The target was a DNA-binding phage zinc finger domain-containing protein.

Target sequence: MADTETEPQDYARGAQWHAKQARARKEWKRLRELANTVPCPLPPKGCGMTAGQTCVTRFTGEKPTRLKNLPAHPSRIALAEKVNQL

Starting antibody Fv, numbered sequentially along each chain: VH: EVQLVQSGAEVKKPGDSLKISCKGSGYNVTDSDIGWVRQKPGKGLEWMGIIDFKYGDTRYSPSSLGQVSISVDKSISTAYLQWSSLKASDTAMYYCARTQESVTRRRAHSYMDYWGQGTLVTVSS VL: QSVLTQPPSVSAAPGQKVTISCSGSNSKKPIYYASWYQQLPETAPKLLIYESTKRHSGIPDRFSGSKSGTSATLGITGLQTGDEADYYCGTWDYSLSAFVFGTGTKVTVL

Folding the sequences together gives this model.
């Protein structure tokens, strides 16, 4: 009938998945906040947004939009880490 | 002793293809970008574009986009500027320049600290 | 639009000072930081000044840069015959996402 070992193990896997998602969202927010402490590097490495402004897509004749899958350009994160000695 | 050494002068006809080179030495080429600058006879400097040597990402000026191609070969520390079909209006001196970026509080600043000797390209019918 | 305006020429006697202005043509495009380049006759350009005011390695202190509001200025004191050259400013144009040079200034030593 009921399998208590299976139910606790299934609940633990679900909780583990939620904890991983929460850590990923927290890290994503941390990286965006960190990146926004510095200006974004100029194209082609980044987007050139000023400090305090969130990164946008690099221009090639299209309207700039927020990055879909990244908190900031990787070059901006690397710069922020260097400046803050992280 | 940073050096940028460019390929020799070229005399071409309209419609010819061409690839000129810029080889960097005396520094780690992956730490900086290479820009290309043209100077038509008797005219000023015109920025054409830039390439990230490490990743190969490019940015072109509006006038150069779709007209030329910038590329790199990391294994020999060399950047290239390439035309598929030259025009007489492409007659110019072409410089490569090492492009650096410095960070201020609010904005990045771009500047070209070392320049190649130039490659004269003459396109005449 | 993609042009930084400079005077076409300036001249002075040896030992005197010249200044060269650099400004954006469309008033909504300030020059935040400038670099300055010297092109001696028949040679490649050479960096003089970056970040508007910092001299590149090996550049004598008679070359100076400043910025004022939306423009930049190069100063050359103690003018020498070896300073006869074309001088260009340059900056990143954020609206174009491209680097732009000024129109160039010919310096003549009288």
């Amino acid at each position: 009938m009921a399998d208590t070992e299976t139910e606790p193990q299934d609940y633990a896997r679900g909780a583990q998945w939620h904890a991983k998602q929460a850590r990923a969202r927290k890290e994503w927010k941390r990286l965006r906040e960190l990146a926004n402490t510095v200006p974004c590097p100029l194209p082609p490495k980044g987007c050139g947004m000023t400090a305090g402004q969130t990164c946008v897509t690099r221009f090639t004749g299209e309207k700039p939009t927020r990055l879909k899958n990244l908190p900031a350009h990787p070059s901006r994160i690397a710069l922020a880490e260097k400046v803050n000695q992280l | 002793e940073v050096q940028l050494v460019q390929s020799g002068a070229e005399v071409k006809k309209p419609g010819d293809s061409l690839k000129i080179s810029c080889k960097g030495s005396g520094y780690n080429v992956t730490d900086s970008d290479i820009g290309w600058v043209r100077q038509k006879p008797g005219k000023g400097l015109e920025w054409m574009g830039i390439i990230d040597f490490k990743y190969g990402d490019t940015r072109y000026s509006p006038s150069s986009l779709g007209q030329v191609s910038i590329s790199v070969d990391k294994s020999i520390s060399t950047a290239y500027l390439q035309w598929s079909s030259l025009k007489a209006s492409d007659t110019a001196m072409y410089y490569c320049a090492r492009t650096q970026e410095s960070v201020t509080r609010r904005r990045a600043h771009s500047y070209m600290d070392y320049w190649g000797q130039g490659t004269l390209v003459t396109v005449s019918s | 639009q993609s042009v930084l305006t400079q005077p076409p020429s300036v001249s002075a006697a040896p030992g005197q000072k010249v200044t060269i202005s650099c400004s954006g043509s469309n008033s909504k495009k300030p020059i935040y930081y400038a670099s300055w380049y010297q092109q001696l006759p028949e040679t490649a350009p050479k960096l003089l000044i970056y970040e508007s005011t910092k001299r590149h390695s090996g550049i004598p202190d008679r070359f100076s840069g400043s910025k004022s509001g939306t423009s930049a200025t190069l100063g050359i004191t103690g003018l020498q015959t070896g300073d006869e050259a074309d001088y260009y400013c340059g900056t990143w144009d954020y609206s174009l996402s491209a680097f732009v040079f000024g129109t160039g200034t010919k310096v003549t030593v009288l």

All structures were predicted, and every binding outcome was computed from them rather than measured.

## Design 1

Heavy-chain Asp33→Val was paired with light-chain Tyr94→Phe. Asp33 had formed a salt bridge with target Lys45, and Tyr94 had rested against target Leu42. The predicted verdict was neutral, and the starting design was kept. Val33 only grazed Lys45, while Phe94 touched target Leu42 and Gly48. Either the effects offset each other or neither mattered much.

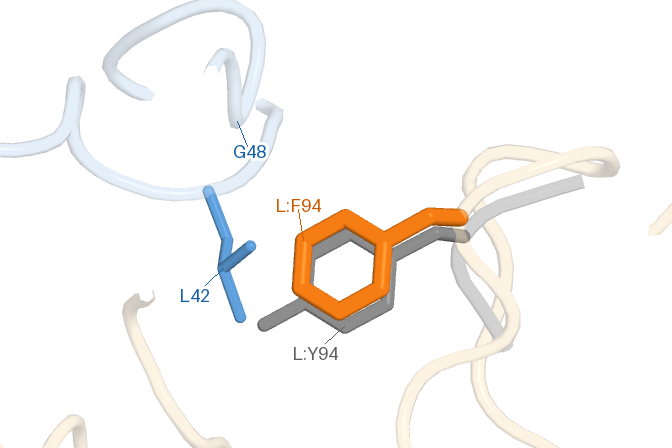
Light-chain Tyr94→Phe beside target Leu42 and Gly48, with the old side chain gray, the new one orange and target residues blue. These views use one predicted model apiece and draw its polar contacts as dashes; a bond that most other predictions lack is treated as absent in the text.

## Design 2

Heavy-chain Glu101→Ile and Ser110→Leu both fell in CDR-H3. Glu101 had touched target Pro41 and Leu42 and hydrogen-bonded to the Leu42 backbone, while Ser110 had brushed Leu42. With these mutations, the predicted interaction was severely undermined. No reliable binding arrangement emerged. An isoleucine side chain cannot hydrogen-bond, a plausible cost, although Leu110 may also have contributed.

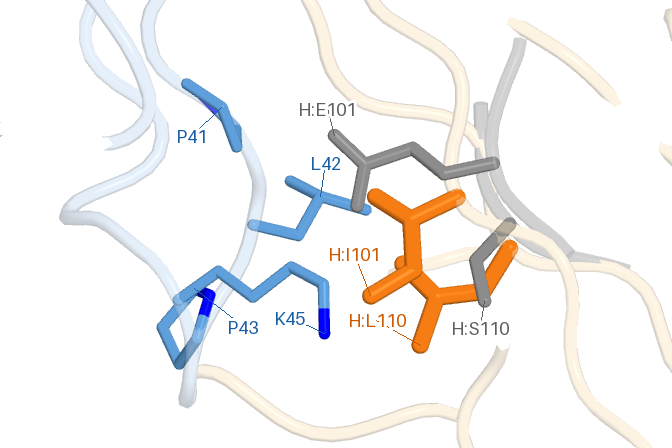
Heavy-chain Glu101→Ile and Ser110→Leu, overlaid on the earlier pose, with target Pro41, Leu42, Pro43 and Lys45.

## Design 3

Heavy-chain His109→Tyr replaced a residue that had only skimmed target Leu42. The prediction flagged a possible affinity gain, and this became the best design so far. Tyr109 was equally peripheral, but heavy-chain Arg59 gained contact with target Pro44 and hydrogen bonds to target Thr60 and the Arg58 backbone. Heavy-chain Val103 lost target Leu79, and light-chain Tyr94 lost Leu42. Any benefit was probably indirect, perhaps through how the loops settled.

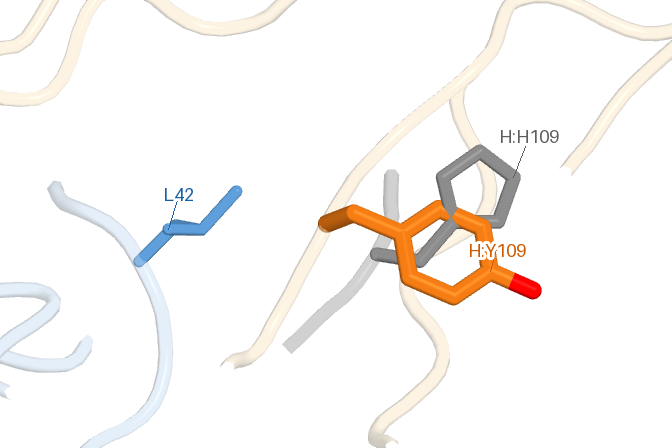
Heavy-chain His109→Tyr near target Leu42.

## Design 4

Heavy-chain Thr104→Leu was combined with Arg106→Pro. Thr104 had lightly touched target Pro39, and Arg106 had shared a backbone-to-backbone hydrogen bond with target Ala51. For this pair, predicted binding was much lower. The complex could not be modelled confidently. CDR-H3 may have changed shape, but neither mutation could be singled out.

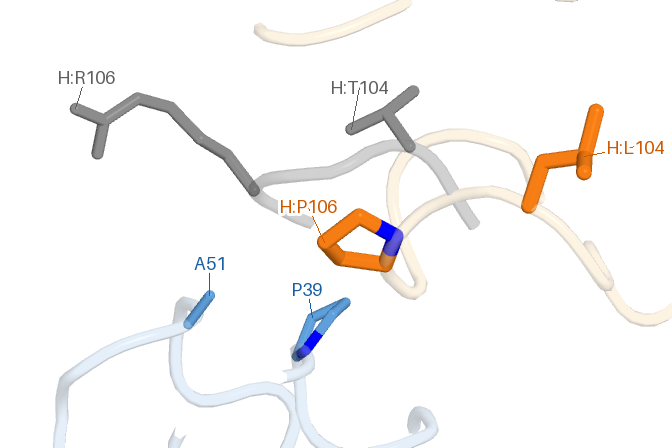
Heavy-chain Thr104→Leu and Arg106→Pro, overlaid on the earlier pose, with target Pro39 and Ala51.

## Design 5

Heavy-chain Val103→Tyr accompanied light-chain Ser52→Asn. Val103 had lain against target Pro39, whereas Ser52 had made no consistent target contact. The variant was predicted to perform better than the best design so far, and both mutations were carried forward. Tyr103 spanned target Pro39, Pro41 and Leu79, while Asn52 stayed uninvolved. Aromatic rings pack well against prolines, making tyrosine the likelier contributor, though it was not tested alone.

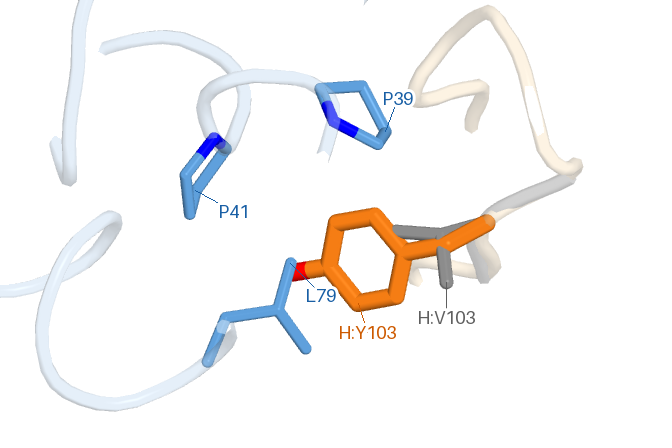
Heavy-chain Val103→Tyr with target Pro39, Pro41 and Leu79.

## Design 6

Light-chain Trp92→Met altered a CDR-L3 residue that had covered target Leu42 and Pro43. In the prediction, this form performed worse than the best design so far. Met92 retained only Leu42. Light-chain Ser97 picked up Pro43 and a hydrogen bond to target Arg58, but these apparently did not replace the broad indole surface.

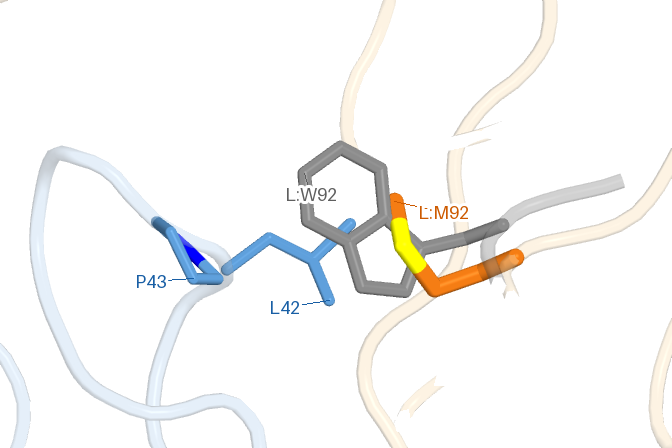
Light-chain Trp92→Met with target Leu42 and Pro43.

## Design 7

Heavy-chain Asp52→Tyr was made with Arg106→Gln. Asp52 had packed against target Lys45 and formed a salt bridge with it, and the Arg106 backbone had hydrogen-bonded to target Thr50 and Ala51. The computed verdict was a gain, and both mutations were retained. Tyr52 lay against Lys45, which now also paired with heavy-chain Glu101, and Gln106 kept only the Ala51 bond. The lysine may have benefited from an aromatic neighbour alongside a new acidic partner, although the two mutations' effects were not separated.

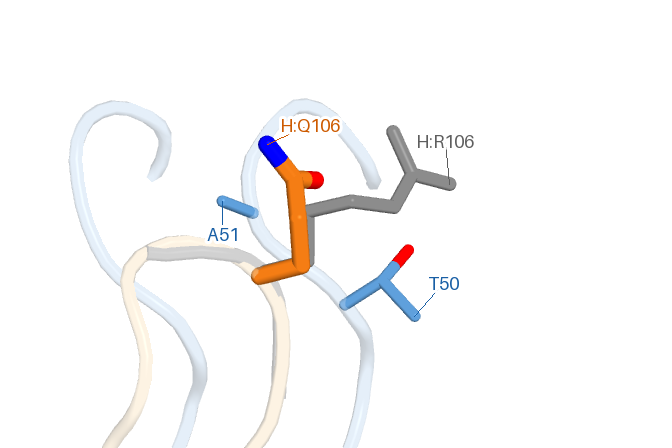
Heavy-chain Arg106→Gln with target Thr50 and Ala51.

## Design 8

Heavy-chain Arg59→Glu was paired with light-chain Tyr94→Phe. Arg59 had contacted target Pro43 and Pro44 and hydrogen-bonded to the target Arg58 backbone, while Tyr94 again lay against target Leu42. These mutations undermined the modelled interaction. Both new residues preserved the packing, but Glu59 lacked the hydrogen bond. Glutamate cannot donate one to a backbone carbonyl, making it the more likely cause.

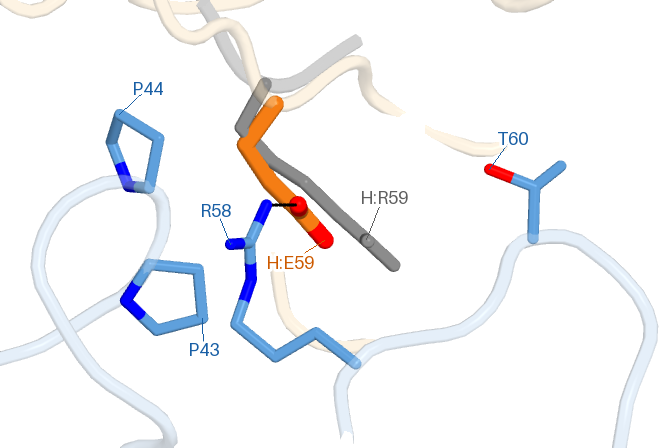
Heavy-chain Arg59→Glu with target Pro43, Pro44, Arg58 and Thr60.

## Design 9

Heavy-chain Gln106→Thr accompanied light-chain Tyr94→Arg. Gln106 had bonded to target Ala51 through the backbone, and Tyr94 had touched target Leu42. The calculation flagged a possible affinity loss. Thr106 kept its bond, but Arg94 left Leu42 and merely grazed target Gly48, Met49 and Gln53. Heavy-chain Ala108 also lost target Pro41. A charged side chain was probably a poor substitute for a ring beside leucine, though threonine may have shared the cost.

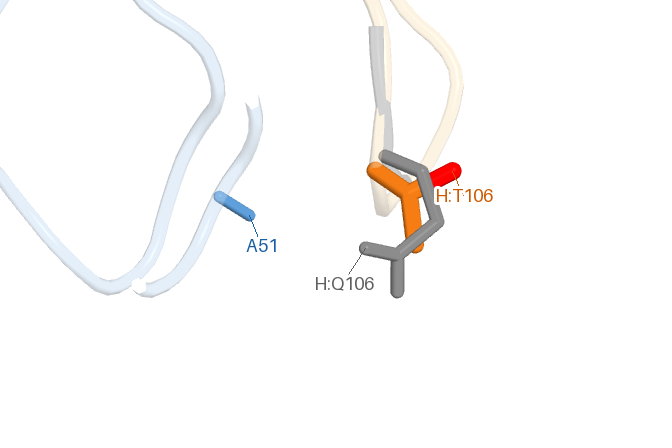
Heavy-chain Gln106→Thr with target Ala51.

## Design 10

Heavy-chain Ser110→Pro changed a residue in marginal contact with target Leu42. For this mutation, expected binding was far lower. Pro110 packed against Leu42, while heavy-chain Ala108 lost target Pro41. This exchange hardly explained so large a drop, and proline may instead have strained the CDR-H3 backbone.

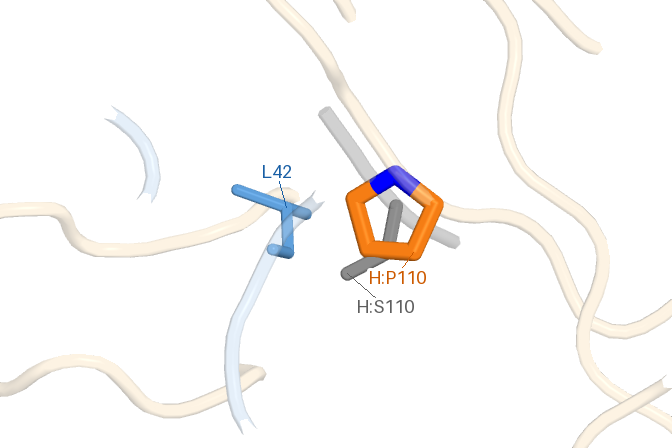
Heavy-chain Ser110→Pro with target Leu42.

## Design 11

Heavy-chain Tyr52→Asn was combined with Arg105→Tyr. Tyr52 had flanked target Lys45, and Arg105 had brushed target Pro39 and Ala51. The variant was modelled to perform worse than the best design so far. The new residues touched the same partners, so the contacts offered no clear explanation. Asparagine's smaller surface against the lysine was one possibility.

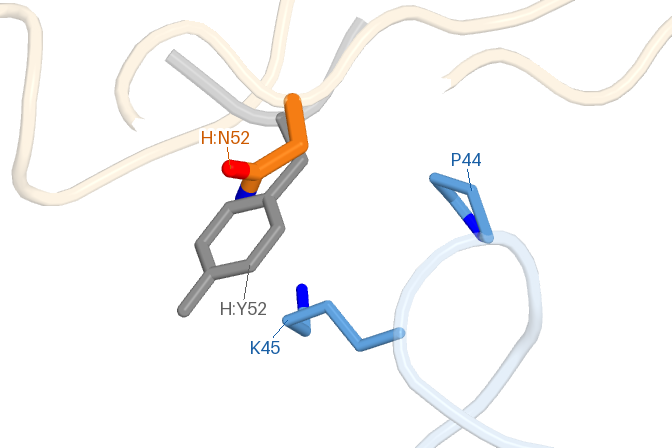
Heavy-chain Tyr52→Asn with target Pro44 and Lys45.

## Design 12

Heavy-chain Tyr52→Asp, a reversion, was paired with Gln106→Pro. Tyr52 had packed against target Lys45, and Gln106 had made the backbone bond to target Ala51. This form was expected to perform worse than the best design so far. Asp52 regained its salt bridge, and the Pro106 backbone bonded to target Thr50 and Ala51. Heavy-chain Arg105 and Arg107 also added contacts. However, heavy-chain Glu101 lost target Pro41 and its Lys45 salt bridge, and heavy-chain Tyr103 lost target Pro39. These losses apparently outweighed the additions.

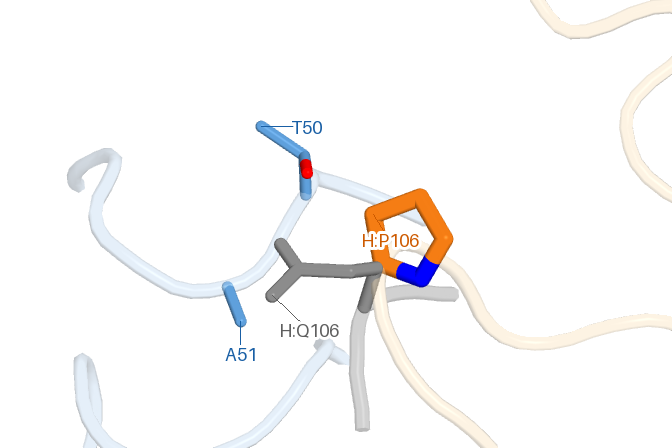
Heavy-chain Gln106→Pro with target Thr50 and Ala51.

## Design 13

Heavy-chain Ile50→Leu accompanied Glu101→Ile. Ile50 had skimmed target Pro43 and Pro44. Glu101 had touched target Pro41 and Leu42, bonded to the Leu42 backbone and paired with target Lys45. The predicted verdict was a large loss. Leu50 remained peripheral, Ile101 kept only the Leu42 packing, and heavy-chain Arg59 exchanged target Pro44 for Phe59. Together with design 2, this suggested that the polar contacts of Glu101 were important.

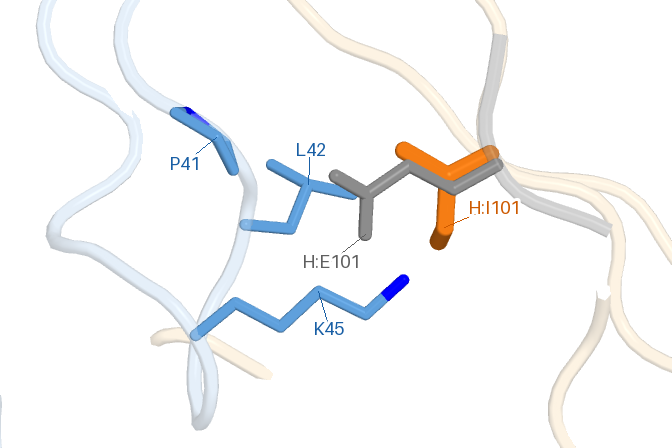
Heavy-chain Glu101→Ile with target Pro41, Leu42 and Lys45.

## Design 14

Heavy-chain Thr58→Phe was made with Tyr109→Lys. The old residues had only grazed target Pro44 and Leu42, respectively. With this pair, the computed interaction was greatly weakened. Both replacements remained marginal, but the binding pose shifted, with heavy-chain Arg59 losing Pro44 and heavy-chain Glu101 losing target Pro41. Either position may have helped to support the contacting loops.

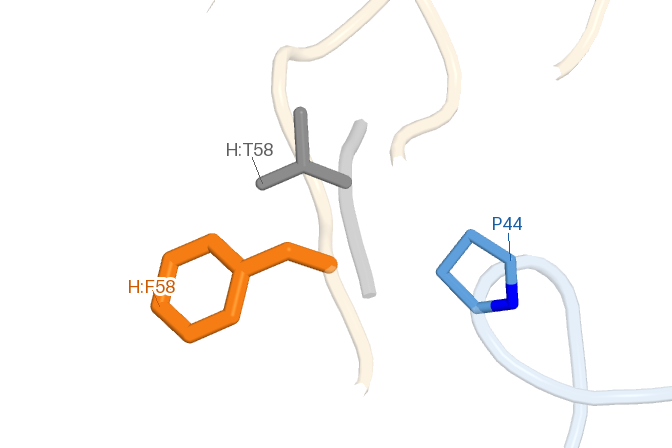
Heavy-chain Thr58→Phe near target Pro44.

## Design 15

Heavy-chain Tyr103→Arg replaced the ring spanning target Pro39, Pro41 and Leu79. The prediction pointed to a possible affinity loss. Arg103 reached Pro39 and Leu79, but both it and heavy-chain Ala108 lacked contact with Pro41. A flexible, charged side chain probably suited this nonpolar patch less well.

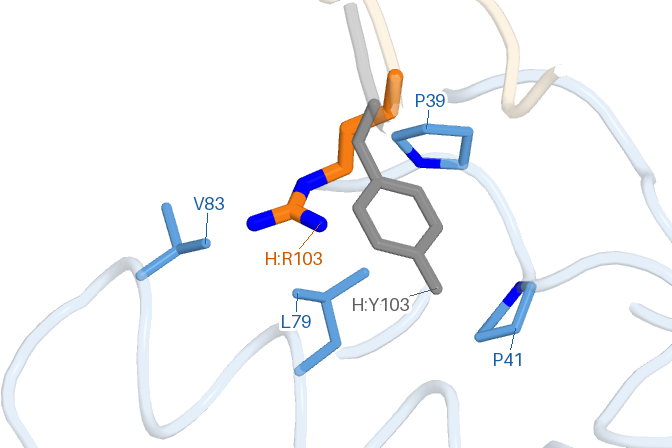
Heavy-chain Tyr103→Arg with target Pro39, Pro41, Leu79 and Val83.

## Final design and target preferences

Design 7 was the best overall, with a confidently modelled interface and far better predicted binding than the start. It carried heavy-chain Asp52→Tyr, Val103→Tyr, Arg106→Gln and His109→Tyr, plus light-chain Ser52→Asn.

Final sequence: VH: EVQLVQSGAEVKKPGDSLKISCKGSGYNVTDSDIGWVRQKPGKGLEWMGIIYFKYGDTRYSPSSLGQVSISVDKSISTAYLQWSSLKASDTAMYYCARTQESYTRQRAYSYMDYWGQGTLVTVSS VL: QSVLTQPPSVSAAPGQKVTISCSGSNSKKPIYYASWYQQLPETAPKLLIYENTKRHSGIPDRFSGSKSGTSATLGITGLQTGDEADYYCGTWDYSLSAFVFGTGTKVTVL

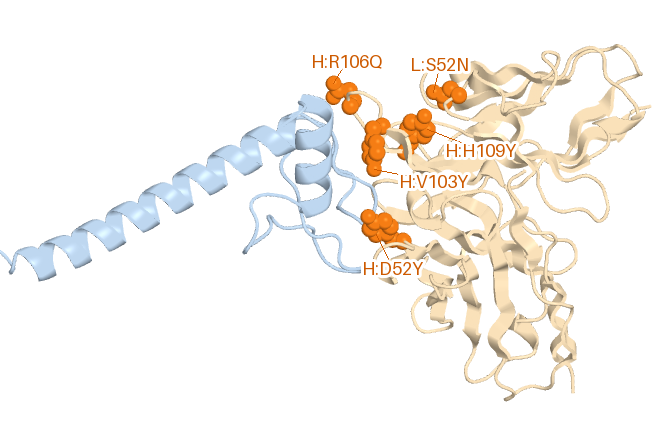
The final complex, with the target pale blue, the binder pale orange and side chains differing from the start as orange spheres.

The predictions favored aromatic cover of the target's proline-rich loop from Pro39 to Lys45. Heavy-chain Tyr103 lay over Pro39, Pro41 and nearby Leu79, light-chain Trp92 over Leu42 and Pro43, and light-chain Tyr94 against Leu42. Target Lys45 appeared best served by heavy-chain Tyr52 together with acidic Glu101, with heavy-chain Asp33 adding a possibly dispensable salt bridge.

They also favored retaining hydrogen bonds to the target backbone, from heavy-chain Glu101 to Leu42 and from heavy-chain Arg59 to Arg58. The bond between heavy-chain position 106 and target Ala51 persisted with several side chains, although glutamine was present in the best design. Tyrosine was preferred at heavy-chain position 109 despite little direct contact.

The predictions argued against proline at heavy-chain position 110, arginine at heavy-chain position 103 and methionine at light-chain position 92. On the less certain evidence of paired mutations, they also disfavored isoleucine at heavy-chain position 101, glutamate at heavy-chain position 59 and arginine at light-chain position 94.